Editing a nanobody against a DUF4174 domain-containing protein

The target, a DUF4174 domain-containing protein from the Chryseobacterium group: MILIFGSSKISAQKVYYTKFKNDADLVIYITKDKSKADLIVKKVSHNDEVKPGFWKEAKLEADAELIVFISKQNTTDIKKVYFTKFGDEVKF

The starting nanobody: QLQLVESGGGLVQPGGSLRLSCEASGFTFSTANMAWYRQAPGKQRELVAFISRFGIINYADSVKGRFTISRDNAKNTVYLQMNSLRPEDTAIYYCAKVYWLGLVLNVNYWGKGTPVTVSS

Computed backbone of the complex, before any changes:
Amino acid sequence: MILIFGSSKISAQKVYYTKFKNDADLVIYITKDKSKADLIVKKVSHNDEVKPGFWKEAKLEADAELIVFISKQNTTDIKKVYFTKFGDEVKF
Amino acid sequence: QLQLVESGGGLVQPGGSLRLSCEASGFTFSTANMAWYRQAPGKQRELVAFISRFGIINYADSVKGRFTISRDNAKNTVYLQMNSLRPEDTAIYYCAKVYWLGLVLNVNYWGKGTPVTVSS
């Protein structure tokens, strides 16, 4: 397991936001209410931050480790994500 | 509409071989991580083999050296070659589209399964 891997290579997970629900690994709803979130995630622009729950946007789907569709509807079974500015708030 | 259709299961004697196939549709196969899981009667479903979109492979310890996972992106198909089969390999085998959420492997979509019976 070299890429995820590298146990010596800890980096933010690269995420591509798809327009096509069927291509997504994960369908999420973005909540502004931290208490309702299933996941609390920090968005980052570089790789020097090192925890599960730090997401870096991939510009191309082929470069992504996770492909996400953002739904506009907050249904009962949907994964609810709160984006935080603070790494110590990450709950993943 | 996502579909994963497994085939190639059946009855085989101990020491025999089977090749499972899983044909995918309704999503971009070449960028998907794929896995085989199995569920024996009365047991929890367990990971058997994983192949990433980049071709990186892992196996459960119980099948290492006997099973080989592979993929053919041109045919939208993932394979499981099962050699030196044992009665303990008897299970329903499921193809799955999977993804990493942090360090934890999750299942996006399950196939309907193909039964494999290893018996004299």

The site combines polar groups, on target Gln13, Asp23, Asp25 and the backbone around Ala62, with hydrophobic residues such as Leu26, Leu66 and Phe92. The binder's CDR1 meets target Asp23, CDR2 meets the Ala62 stretch, and CDR3 covers the rest. Numbering is sequential along each chain and follows no antibody scheme. All structures, and all verdicts on whether an edit strengthens, weakens or maintains binding, are computed rather than measured. Each step edits the parent, meaning the best design so far.

Step 1. Q: How would you categorise R53N: affinity-enhancing, affinity-reducing or affinity-neutral? A: Strongly affinity-reducing, by prediction. Binder Arg53, in CDR2, hydrogen-bonds to the backbone of target Glu61, Ala62 and Ala64 and rests against Ala62. With asparagine, no reliable bound arrangement emerges. Asparagine can also donate hydrogen bonds, but probably lacks the reach to serve this stretch of backbone. The parent stands.

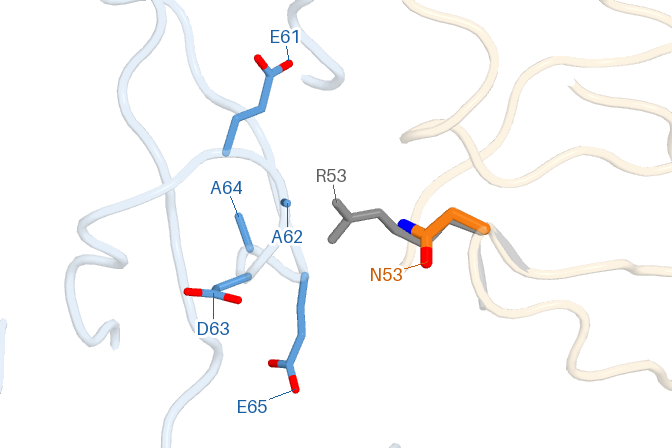
R53N laid onto the parent's pose, with the old side chain gray, the new one orange and target residues Glu61 to Glu65 blue. The close-ups each come from a single predicted structure, whose polar contacts are dashed; the discussion ignores those that don't recur across predictions.

Step 2. Q: Is R53Y something I'd regret ordering, binding-wise? A: Probably; predicted binding gets far worse. Again the binder cannot be placed with confidence, so there are no new contacts to read. Tyrosine is large, but its rigid ring and lone hydroxyl seem a poor substitute for arginine's flexible chain and charged, donor-rich tip. The binder keeps Arg53.

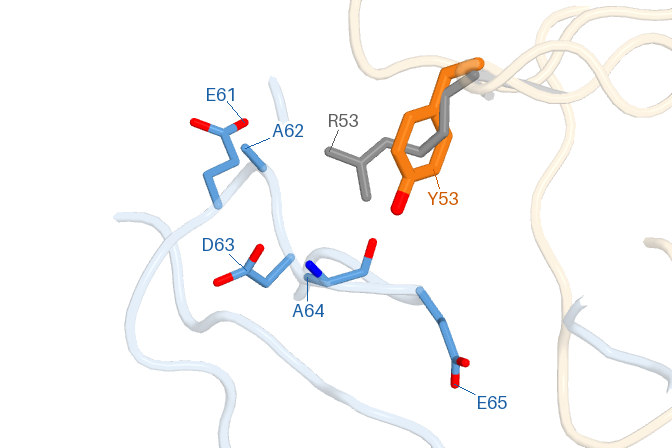
R53Y laid onto the parent's pose, beside target residues Glu61 to Glu65.

Step 3. Q: Briefly: T31I and binding? A: It is predicted to improve it. Binder Thr31, in CDR1, only grazes target Glu61 and Ile67, whereas isoleucine packs against both and against target Asp23. Isoleucine keeps threonine's branched shape while adding nonpolar bulk, which likely fills the space beside Ile67 and the carbon portions of the acidic residues. T31I is carried forward.

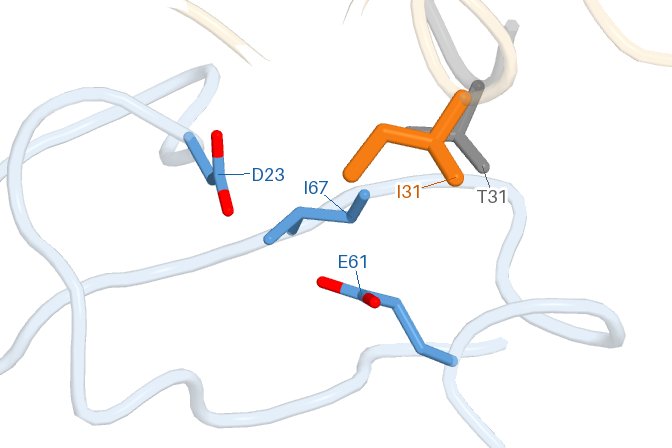
T31I with target Asp23, Glu61 and Ile67.

Step 4. Q: Is the L103F variant likely to gain or lose affinity? A: Likely neither; predicted affinity roughly holds. Binder Leu103, in CDR3, lies against target Ile10 and Pro52. Phenylalanine keeps Pro52 but exchanges Ile10 for target Ile4 and Lys9. This looks like an even trade of one nonpolar fit for another, and the parent retains leucine.

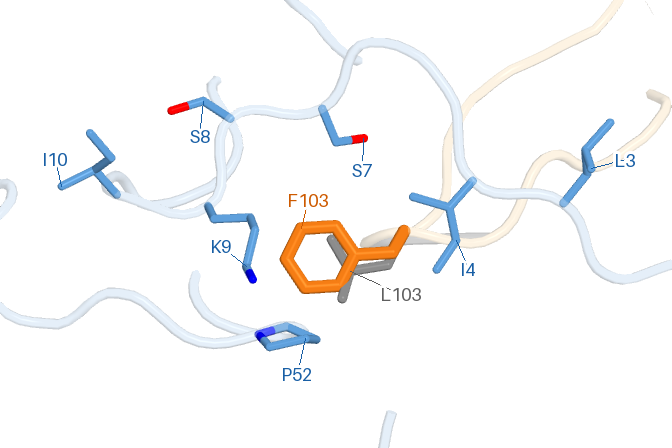
L103F with target residues including Ile4, Lys9, Ile10 and Pro52.

Step 5. Q: Should I expect K97R to boost binding? A: Yes, a boost is predicted. Binder Lys97, at the start of CDR3, forms a salt bridge with target Asp25 and hydrogen-bonds to the backbone of target Ala24. Arginine preserves the bridge and bonds instead to the backbone of Asn22 and Asp23, in a target helix. Its broad guanidinium group plausibly serves the acid and the backbone together better than lysine's amine does. K97R joins the parent.

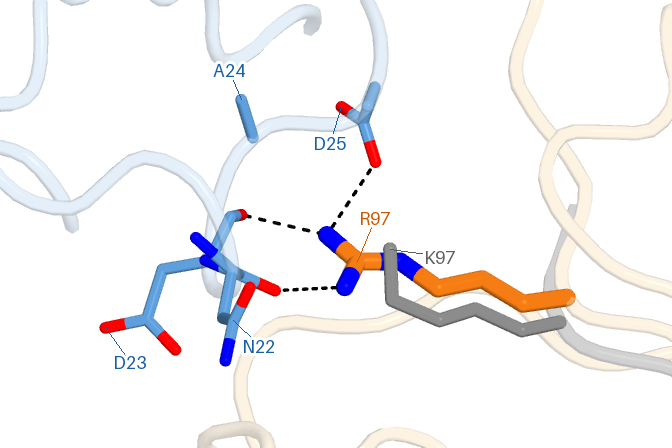
K97R with target Asn22, Asp23, Ala24 and Asp25.

Step 6. Q: Could you kindly tell me whether N108M improves affinity? A: No, computed affinity drops sharply. Binder Asn108, in CDR3, hydrogen-bonds to the backbone of target Asp25, while methionine merely brushes target Ala24 and Asp25. The likely cost is giving up the amide's hydrogen bond with little packing in return. The edit is dropped.

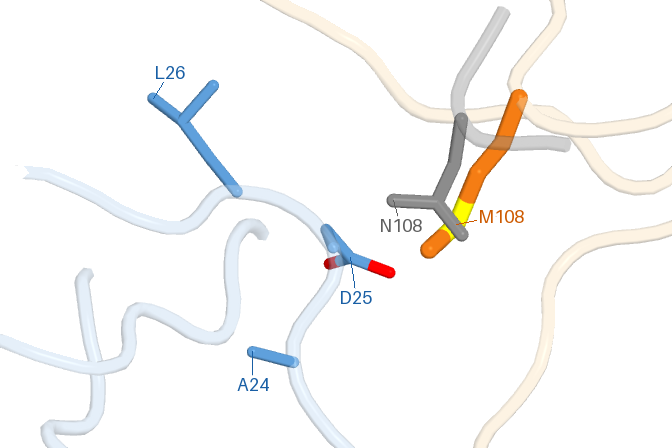
N108M with target Ala24, Asp25 and Leu26.

Step 7. Q: Which category fits R53G: affinity-enhancing, affinity-reducing or affinity-neutral? A: Affinity-reducing in the prediction, by a wide margin. In this parent, binder Arg53 still bonds to the backbone of target Glu61 and Ala64. Glycine removes the side chain, and no trustworthy pose results. Had asparagine and tyrosine simply been in the way, clearing the space might have helped, so the common problem appears to be losing arginine's own interactions. Arginine stays.

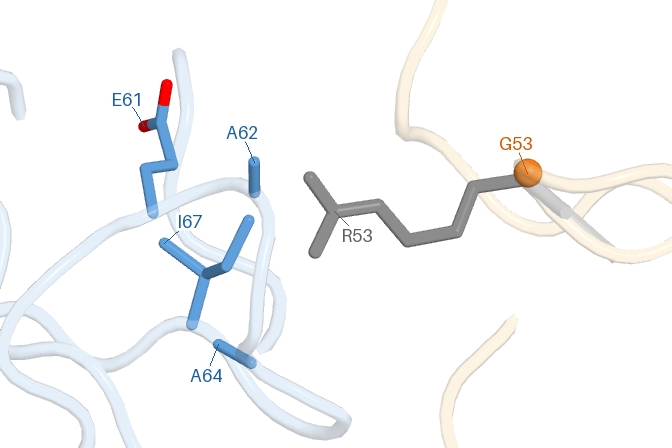
R53G laid onto the parent's pose, beside target Glu61, Ala62, Ala64 and Ile67.

Step 8. Q: Would I regret ordering Y99L? A: Probably; modelled binding gets much worse. Binder Tyr99, in CDR3, spreads across target Asp25, Leu26 and Leu66, but leucine holds only Asp25. The binder shifts: its Trp100 and Gly102 lose their backbone hydrogen bonds to target Gln13, and its Leu103 leaves target Pro52. New packing by binder Phe27, Phe50 and Arg97 does not compensate. The ring probably helps seat the whole loop, and the parent keeps it.

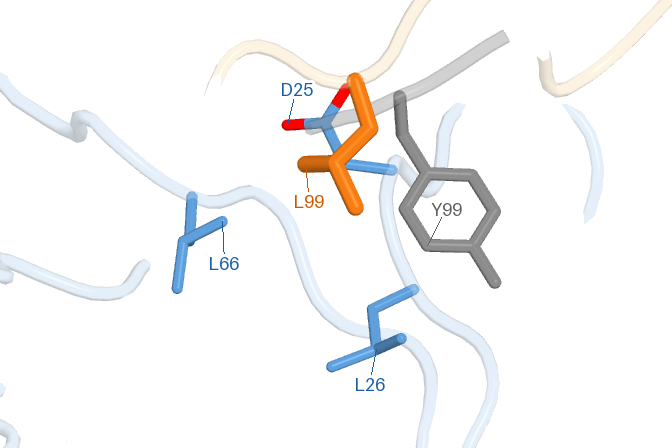
Y99L with target Asp25, Leu26 and Leu66.

Step 9. Q: In short: L105F and binding? A: The prediction is that it improves it. Binder Leu105, in CDR3, has no lasting contact with the target, and phenylalanine only skims target Met1. Elsewhere, binder Asn108 gains a hydrogen bond to the backbone of target Ala24. The larger ring may settle the loop, though such light direct contact does not explain the gain. L105F is carried forward.

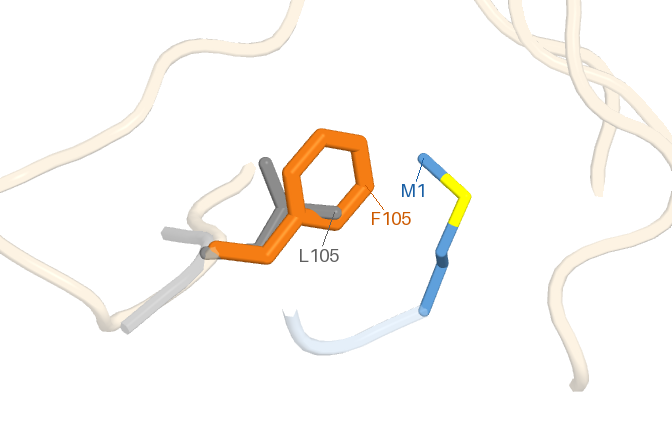
L105F with target Met1.

Step 10. Q: How would you assess F27K: likely to gain or lose affinity? A: It is predicted to lose a great deal. Binder Phe27, in CDR1, makes only glancing contact with target Asn22 and Asp23, and lysine still grazes Asp23. The larger changes are next door: binder Leu2 and Gly26 let go of target Asn22, and binder Thr28 loses its backbone hydrogen bond to target Asp23. New packing around target Ile2 and Ile4 fails to offset this. The phenylalanine probably supports the shape of CDR1, a job ill suited to a charged, flexible chain. The parent stands.

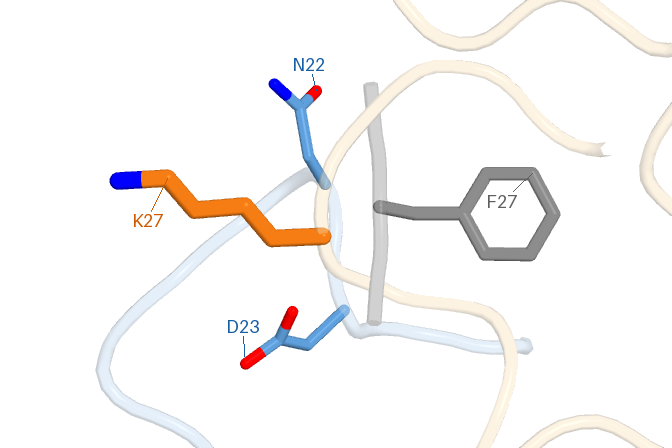
F27K with target Asn22 and Asp23.

Step 11. Q: Should I expect Y99R to boost binding? A: No, expect a steep decline on this prediction. Where binder Tyr99 covers target Asp25, Leu26 and Leu66, the arginine variant yields no dependable pose. A positive charge near Asp25 might look attractive, but the leucines, both on target strands, presumably need a broad nonpolar face against them. Tyrosine remains.

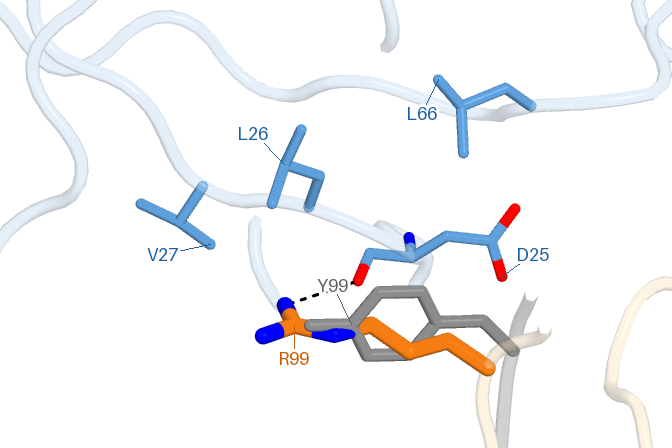
Y99R with target Asp25, Leu26, Val27 and Leu66.

Step 12. Q: Would you be good enough to say whether G26N improves affinity? A: No, predicted affinity is about steady. Binder position 26, in CDR1, hydrogen-bonds to target Asn22 through its backbone with either residue, which may explain the tolerance. Binder Phe50 and Asn58 gain packing against target Leu3, and binder Ile56 against target Phe5, while binder Asn108 loses its bond to target Ala24. With no clear net benefit, glycine is kept.

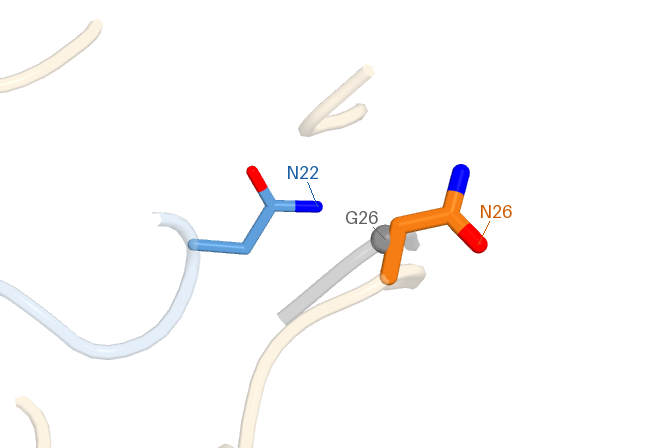
G26N with target Asn22.

Step 13. Q: Is F54R affinity-enhancing, affinity-reducing or affinity-neutral? A: Roughly affinity-neutral, as computed. Binder Phe54, in CDR2, lightly touches target Ala62 and Ala64, and arginine adds a hydrogen bond to the Ala62 backbone. Polar groups must give up water to pair with each other, so the new bond may do little more than pay for itself. The parent is unchanged.

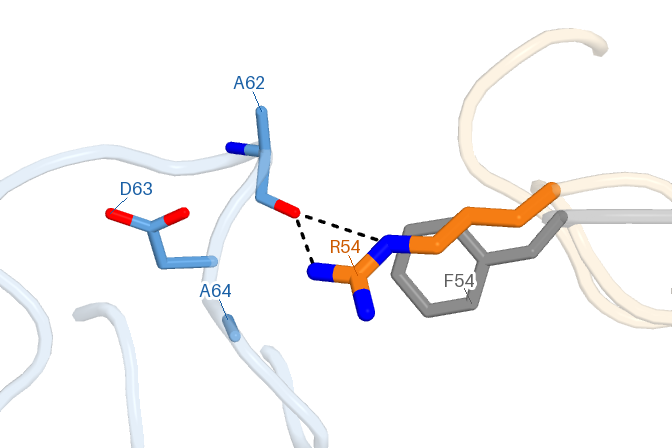
F54R with target Ala62, Asp63 and Ala64.

Step 14. Q: Is G102V an order I'd regret? A: Probably; predicted binding gets worse. Binder Gly102, in CDR3, makes a backbone hydrogen bond to target Gln13, which valine trades for packing against target Phe92. Binder Arg53 and Leu101 also gain packing, but binder Leu103 leaves target Pro52 and binder Asn108 loses its bond to target Ala24. A branched side chain likely disfavors the backbone shape that glycine allows. The edit is set aside.

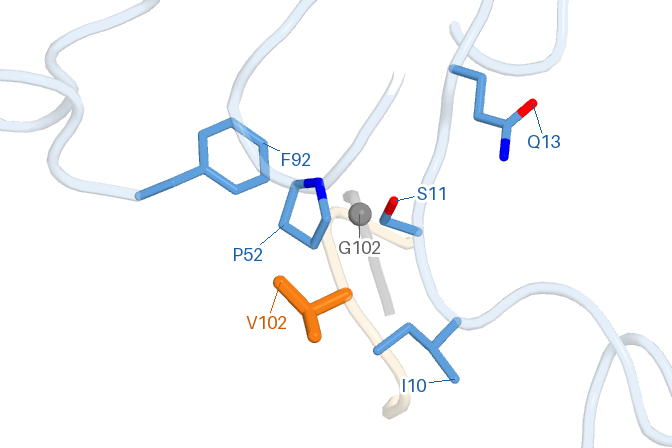
G102V with target residues including Gln13, Pro52 and Phe92.

Step 15. Q: Briefly: R97K and binding? A: It impairs it, in the prediction. Lysine at binder position 97 keeps the salt bridge to target Asp25 but returns to the backbone of target Ala24, giving up Asn22 and Asp23. This reverses step 5 in a parent that now carries Phe105, and supports the inference that hydrogen-bond geometry matters here beyond charge alone. Arginine is retained.

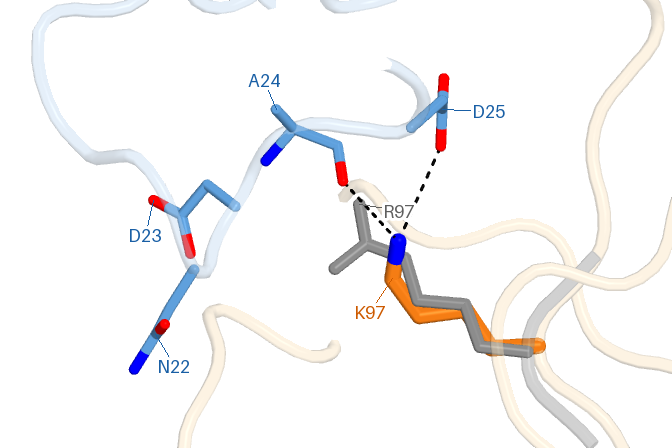
R97K with target Asn22, Asp23, Ala24 and Asp25.

Step 16. Q: Is W100P likely to gain or lose affinity for the target? A: It is expected to lose heavily. Binder Trp100, in CDR3, makes a backbone hydrogen bond to target Gln13. Proline also bonds to Gln13 and even adds packing against target Ile10 and Glu65, so the contacts do not explain the result. Proline's restricted backbone, or the loss of tryptophan's bulk, may unsettle the loop. The parent keeps tryptophan.

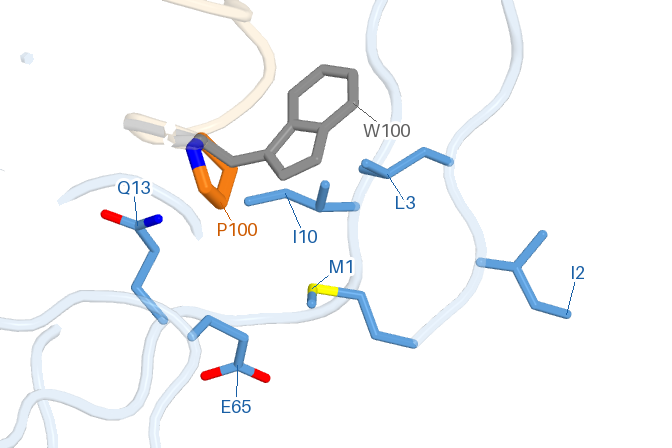
W100P with target residues including Ile10, Gln13 and Glu65.

Step 17. Q: Might I trouble you to say whether Y99N improves affinity? A: No, modelled affinity falls a long way. Asparagine at binder position 99 rests on target Asp25 and hydrogen-bonds to its backbone, but abandons target Leu26 and Leu66. As with Y99L, binder Trp100 and Gly102 lose their bonds to target Gln13, and binder Leu103 leaves target Pro52. Added contacts from binder Arg97 and Phe105 do not make up for this. Nonpolar, charged and polar replacements all fare poorly, pointing to a need for tyrosine's broad ring. The edit is dropped.

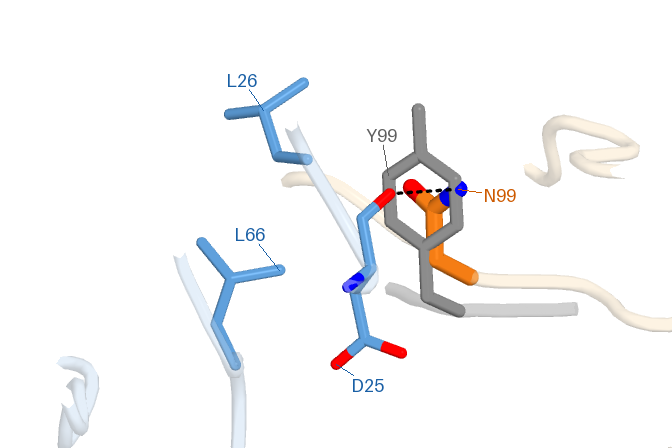
Y99N with target Asp25, Leu26 and Leu66.

The best design overall is T31I+K97R+L105F. It is predicted to bind far better than the start, with moderate confidence in the modelled interface.

Its sequence: QLQLVESGGGLVQPGGSLRLSCEASGFTFSIANMAWYRQAPGKQRELVAFISRFGIINYADSVKGRFTISRDNAKNTVYLQMNSLRPEDTAIYYCARVYWLGLVFNVNYWGKGTPVTVSS

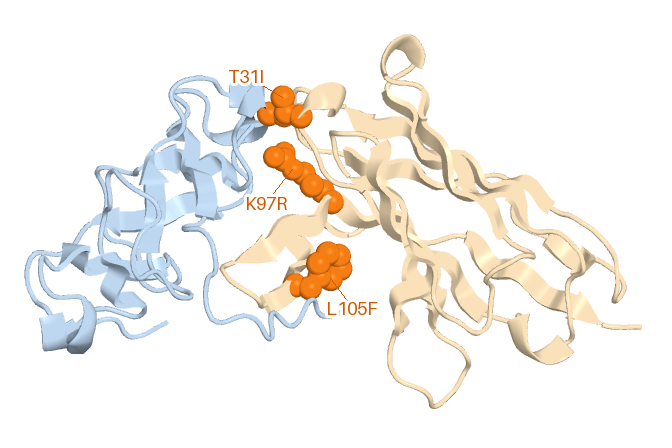
The whole final complex, with the target pale blue, the binder pale orange and the side chains changed by T31I+K97R+L105F as orange spheres.

What does this target want from a binder? The predictions favor long, donor-rich side chains facing its backbone: binder Arg53 at target Glu61 and Ala64, and binder Arg97 at target Asn22 and Asp23, with a salt bridge to Asp25. They favor a small amide, binder Asn108, beside target Ala24 and Asp25. On the hydrophobic surfaces, they favor the ring of binder Tyr99 over target Leu26 and Leu66, and the branched binder Ile31 against target Ile67.

They also favor residues that seem to shape the binder's loops: aromatic Phe27 and Phe105, and Trp100 and Gly102, whose backbones engage target Gln13. Binder positions 26, 54 and 103 tolerate the edits tried without clear gain. The predictions argue against replacing binder Arg53 or Tyr99, putting lysine at 27 or 97, constraining CDR3 with proline at 100 or valine at 102, and trading the amide at 108 for a nonpolar chain.